The target is gamma-butyrobetaine dioxygenase from Maioricimonas rarisocia.

Target sequence: MASIPSNIRALSEEHVLELTWPDGRVQRIPFVYLRGECPCAECVHEVTGEKLIDVDSIPRDVHPTKLGLSGNYALRIVWSDGHFAGLYTWDRLSGLKESGPDAAR

Starting minibinder: GPNTRTIELDDNVPQITFNELEQLEDGKPPKIKAYYKGKEIDFSKYYTYTVKDNTLTIYKKKTGKELFEYIKQ

In silico complex, binder last:
Amino acid sequence: MASIPSNIRALSEEHVLELTWPDGRVQRIPFVYLRGECPCAECVHEVTGEKLIDVDSIPRDVHPTKLGLSGNYALRIVWSDGHFAGLYTWDRLSGLKESGPDAAR
Amino acid sequence: GPNTRTIELDDNVPQITFNELEQLEDGKPPKIKAYYKGKEIDFSKYYTYTVKDNTLTIYKKKTGKELFEYIKQ
């Protein structure tokens, strides 16, 4: 089970969410990728796990407009395309493939 | 300290570090520190907040835009 990040940064010029984990790992997740990984019932089928979102429809300039913390277990993101239902657990975020400071270049 | 969380929303928003978020209580101001390029700045000069129903909301003072929400579980 993933720990809670010590830093959460929405880096607008790099278009990434940067998470610093307590073990020192820095994870950089591109906004478009993160938006496409939204776990809500509009984006993921509740029973099959099938991705319901058309990832080609995601605006290339999508970015967070508001962040929220839900207790100690999840990050809520309000997106610039109007999507706001996404609640990303720390376990889900920790498991996303995109990582490292050079990944956004 | 070790319970500090830092949130940075975009290039024009200073880093916001929260101490002791778990002590959030309606009517009590939370301890909030704001940083710009690693240096502490006066939080109240740039931001406002509300604390209601176990929820801290932080707004950009100039525009009123909601930037951050913490919901204590």

All structures and binding effects described here are inferred by computation, not observed in experiments.

Round 1 makes the binder mutations E8→D, E66→D and E69→R. E8 forms a salt bridge with target R9, and the other two glutamates with target K66. The mutations are predicted to weaken affinity. No reliable pose emerges. The shorter aspartates may reach their partners less easily, and arginine could repel target K66.

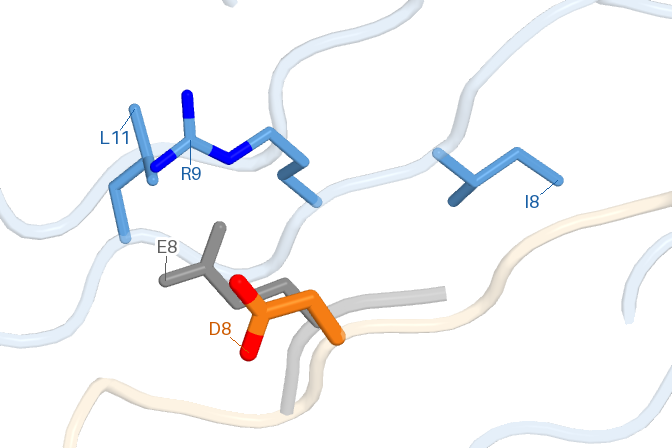
E8→D near target I8, R9 and L11, with the old side chain gray, the new one orange and target residues blue. Only one of the repeated predictions is pictured each time, with dashes for its possible hydrogen bonds; the discussion ignores those that don't recur across predictions.

Round 2 combines L9→D, D11→Q and E66→D. L9 rests against target L67, D11 lies near the like-charged target E13, and E66 pairs with target K66. The model suggests lower affinity than before. The binding mode is uncertain, but placing a charge against a leucine may cost more than relieving the repulsion gains.

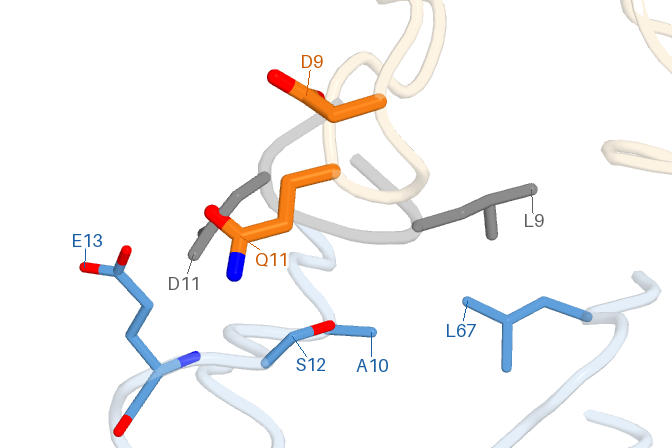
L9→D and D11→Q, superposed, near target A10, S12, E13 and L67.

Round 3 tests E8→W, D11→K and F68→L. E8 pairs with target R9, D11 neighbors target E13, and F68 lies against target L67 and L69. Bearing these substitutions, the binder is expected to bind less strongly. It has no dependable placement. Losing a salt bridge and shrinking a hydrophobic side chain may outweigh any attraction to target E13.

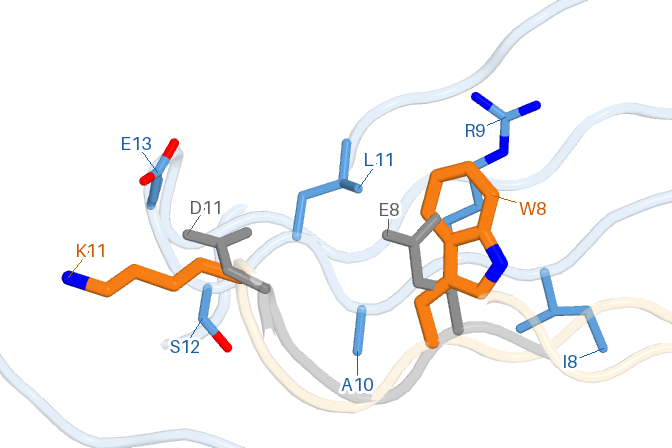
E8→W and D11→K near target R9, S12 and E13.

Round 4 introduces F68→V and E69→S, where F68 covers target L67 and L69 and E69 pairs with target K66. The changes weaken modeled binding. The complex cannot be placed with confidence; valine probably covers less of the leucines, and serine cannot form a salt bridge.

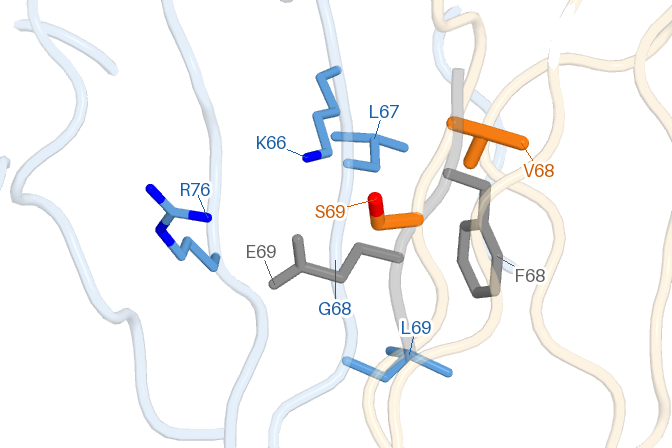
F68→V and E69→S, superposed, near target K66, L67 and L69.

Round 5 makes T6→I and F18→L. T6 hydrogen-bonds to target N7 and, through its backbone, to target I8, while the helix residue F18 has no consistent target contact. The predicted outcome is a gain of affinity, and this becomes the best design so far. I6 only grazes target I8, so the contacts do not explain the gain.

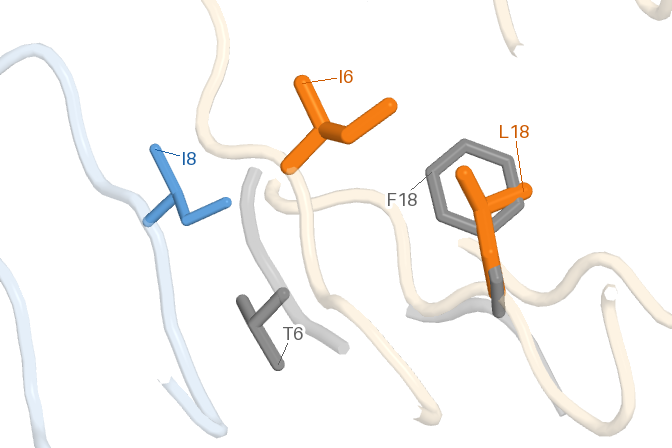
T6→I and F18→L, superposed, with target I8.

Round 6 pairs L9→I with E66→V. L9 now only brushes target A10, S12, T65 and K66, while E66 forms its salt bridge with target K66. Modeling suggests that the binder loses affinity against the round 5 design. No clear pose results, and removal of the salt bridge is a plausible cause.

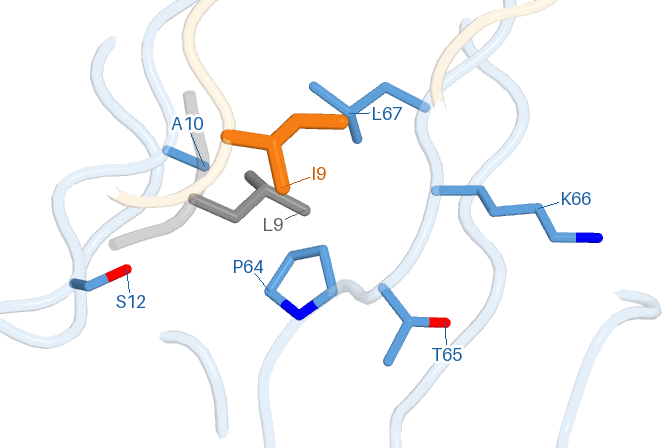
L9→I near target A10, T65, K66 and L67.

Round 7 applies N12→I and P14→F in the binder's second strand, where neither residue holds a steady target contact. Predicted affinity improves greatly, and both mutations are carried forward. The new residues also stay off the target, but D11 no longer sits against target E13. Isoleucine and phenylalanine suit strands better than asparagine and proline, so they may steady the fold and reposition the adjoining loop.

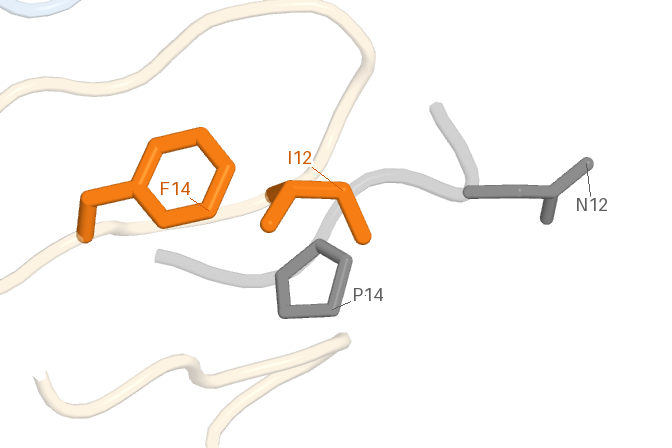
N12→I and P14→F, superposed, with no target residue close enough to draw.

Round 8 tests D10→T, E66→L and L67→I. D10 grazes target P64, E66 pairs with target K66, and binder L67 forms backbone hydrogen bonds with target L67. The model puts affinity far below that of the round 7 design. The pose is unresolved, though the loss of the acidic partner for target K66 is again a candidate explanation.

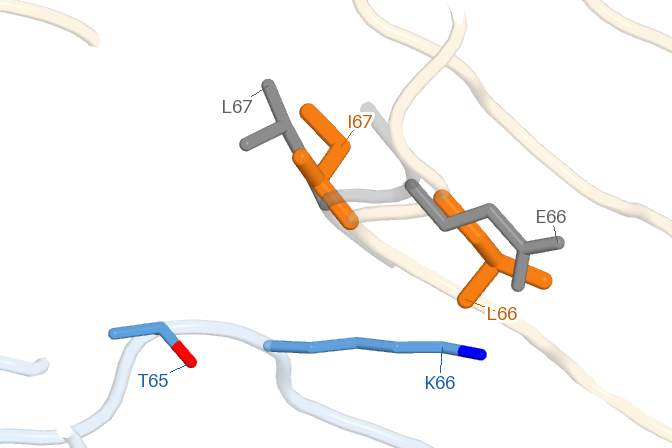
E66→L and L67→I, superposed, near target T65 and K66.

Round 9 combines L9→I, N54→K and K62→E. L9 now nestles against target P64, T65, K66 and L67; the other two are loop residues without lasting target contacts. With these substitutions, the binder is predicted to bind more strongly, and all three are kept. I9 touches the same residues, and binder R5 gains contact with target P5. Isoleucine may suit the strand, but it also appeared in the weaker round 6 variant and cannot be credited alone.

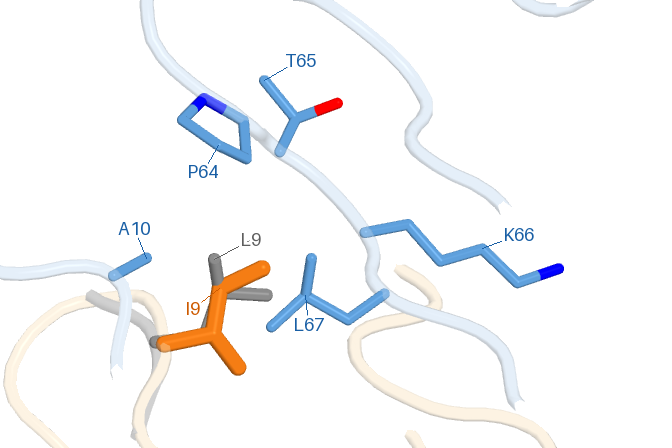
L9→I near target P64, T65, K66 and L67.

Round 10 makes E8→F and E69→F, replacing the salt-bridge partners of target R9 and K66. Computed binding is much weaker than for the round 9 design. F8 moves to target K66 and L67, losing its backbone bonds to target I8 and A10. F69 keeps its backbone bonds and adds contact with target G68 and R76, while binder R5 loses its hydrogen bonds to target I4 and P5. Aromatic packing apparently cannot replace charge pairing and strand alignment.

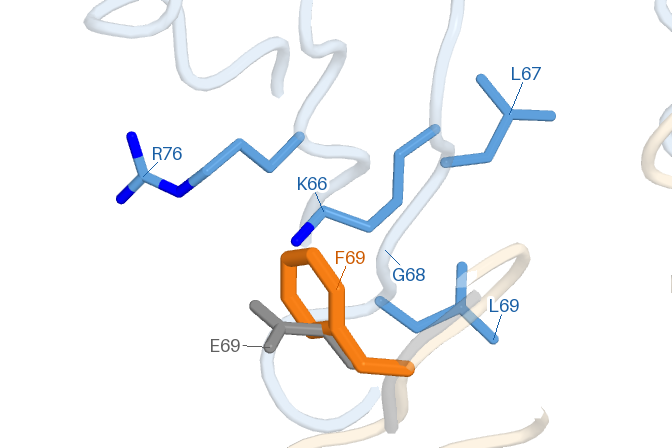
E69→F near target K66, G68 and R76.

Round 11 introduces I7→L, E8→Y and L67→Y. I7 leans on target I8, E8 pairs with target R9, and binder L67 bonds to the backbone of target L67. The predicted result is a large loss of affinity. No trustworthy pose is found, but tyrosine, like the earlier aromatics at position 8, offers target R9 no negative charge.

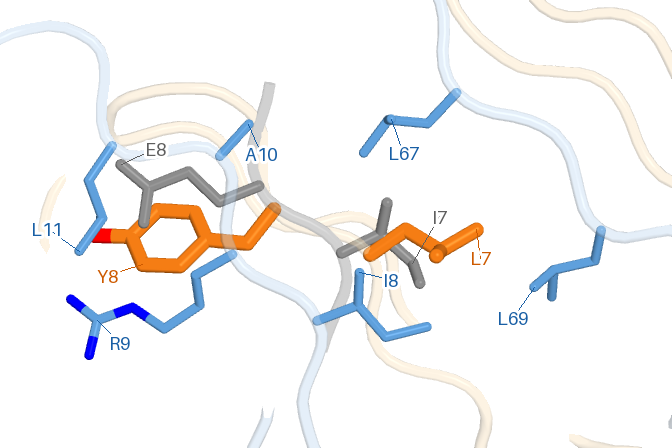
I7→L and E8→Y near target I8, R9 and L67.

Round 12 tests I6→V and E66→D. I6 now bonds to the backbone of target S6 and I8 and touches target N7, while E66 pairs with target K66. Modeling suggests that affinity falls. Both shorter residues keep these contacts, including the salt bridge, leaving the decline unexplained.

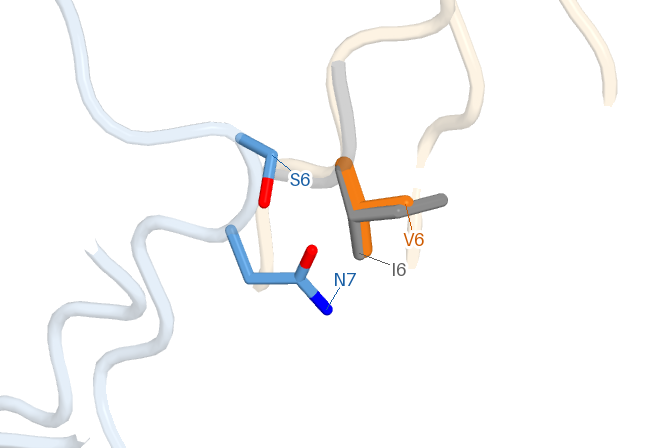
I6→V near target S6 and N7.

Round 13 makes I9→L, Q15→E and T57→S. I9 lies along target P64 through L67, and the other two are strand residues with no stable target contact. The mutations are expected to weaken affinity. L9 keeps the same neighbors, but binder R5 loses a hydrogen bond to target I4 and its packing against target P5. Replacing two beta-branched residues may loosen the binder's strands.

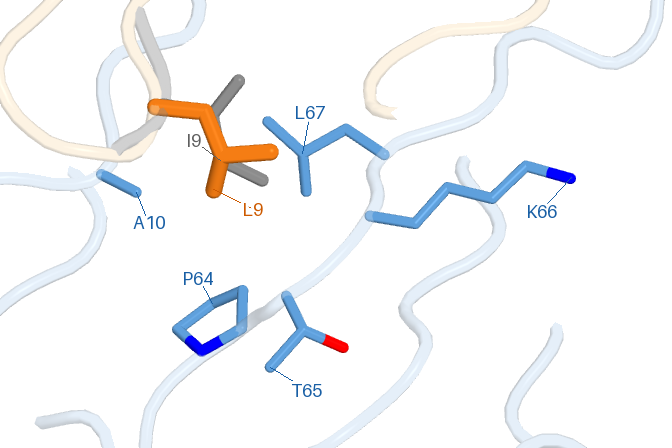
I9→L near target P64, T65, K66 and L67.

Round 14 pairs I6→Q with D11→H. I6 touches target N7 and makes backbone bonds to target S6 and I8; D11 now hydrogen-bonds to target S12. The model leaves affinity about where it was, and the round 9 design is retained. Q6 keeps the backbone bonds but not the N7 contact, H11 rests against target E13, and binder I7 shifts from target I8 to L67. These positions may be tolerant, or the effects may cancel.

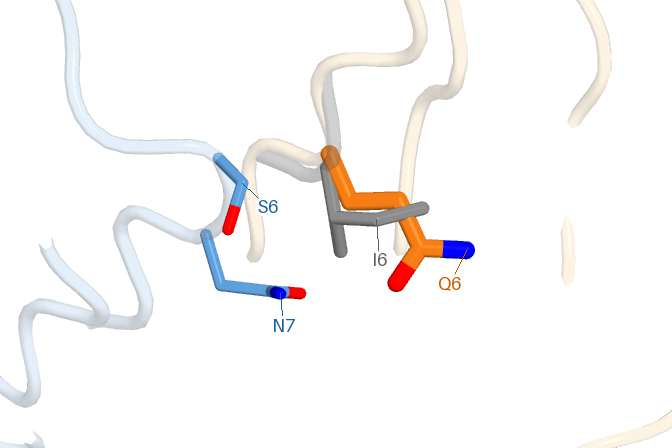
I6→Q near target S6 and N7.

Round 15 combines E69→L, I71→F and Q73→K. E69 pairs with target K66, I71 bonds to the backbone of target L69 and G71, and Q73 skims target G71 and Y73. So altered, the binder is predicted to bind far less strongly. Positions 69 and 71 keep their backbone bonds, but the salt bridge disappears, K73 has no steady contact, and binder R5 loosens from target I4 and P5. Backbone pairing alone seems insufficient.

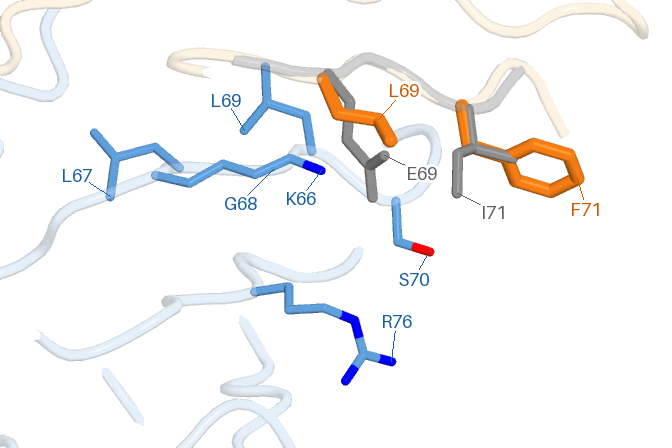
E69→L and I71→F near target K66, L67, L69 and S70.

Round 16 applies T4→L and I9→T. T4 lightly touches target S6, and I9 spans target P64 through L67. The changes weaken computed binding. L4 remains peripheral, while T9 retains only target L67, suggesting that a smaller, polar side chain fills this site poorly.

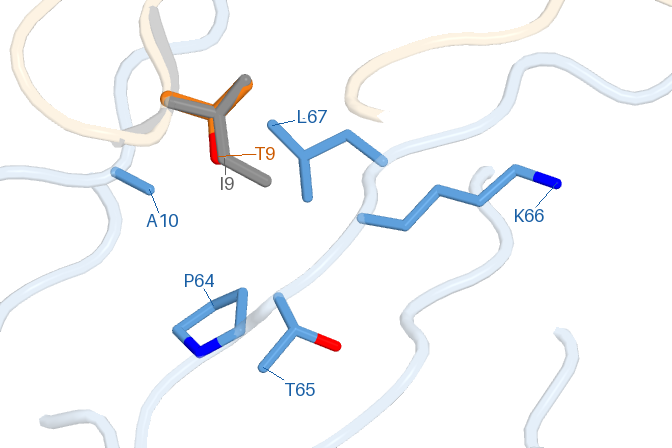
I9→T near target P64, T65, K66 and L67.

Round 17 tests I6→M, E8→R and E66→M. I6 sits along target S6 through I8, and the glutamates pair with target R9 and K66. The predicted outcome is a steep loss of affinity. No credible pose remains, plausibly because two salt bridges are removed and R8 would repel target R9.

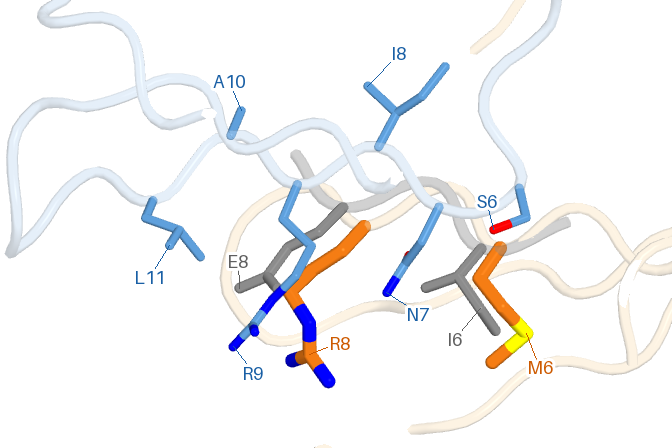
I6→M and E8→R near target N7, I8 and R9.

The best design overall comes from round 9 and carries T6→I, L9→I, N12→I, P14→F, F18→L, N54→K and K62→E. Its interface is modeled with confidence, and its predicted binding is far stronger than at the start.

Final minibinder: GPNTRIIEIDDIVFQITLNELEQLEDGKPPKIKAYYKGKEIDFSKYYTYTVKDKTLTIYKKETGKELFEYIKQ

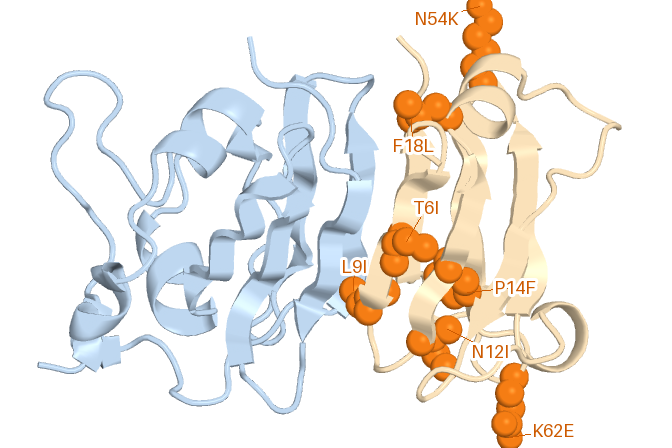
The final complex, with the target pale blue, the binder pale orange and side chains changed from the start as orange spheres.

The predictions favor a binder that pairs backbones with two target strands: binder residues 6 and 8 along target S6 to A10, and residues 67, 69 and 71 along target L67 to G71. They favor glutamate at position 8 for target R9, and at 66 and 69 for target K66. Every variant altering one of these fares worse, although always alongside other mutations.

Hydrophobic side chains complete the modeled interface, with I7 on target I8, I9 on target P64 through L67, and F68 and Y70 on target L69. At the edges, R5 hydrogen-bonds to the backbone of target I4 and P5, and D11 to target S12. Away from the interface, the predictions favor the strand-forming pair I12 and F14. They argue against neutralizing, reversing or shortening the three glutamates, putting a small polar residue at position 9, or shrinking F68.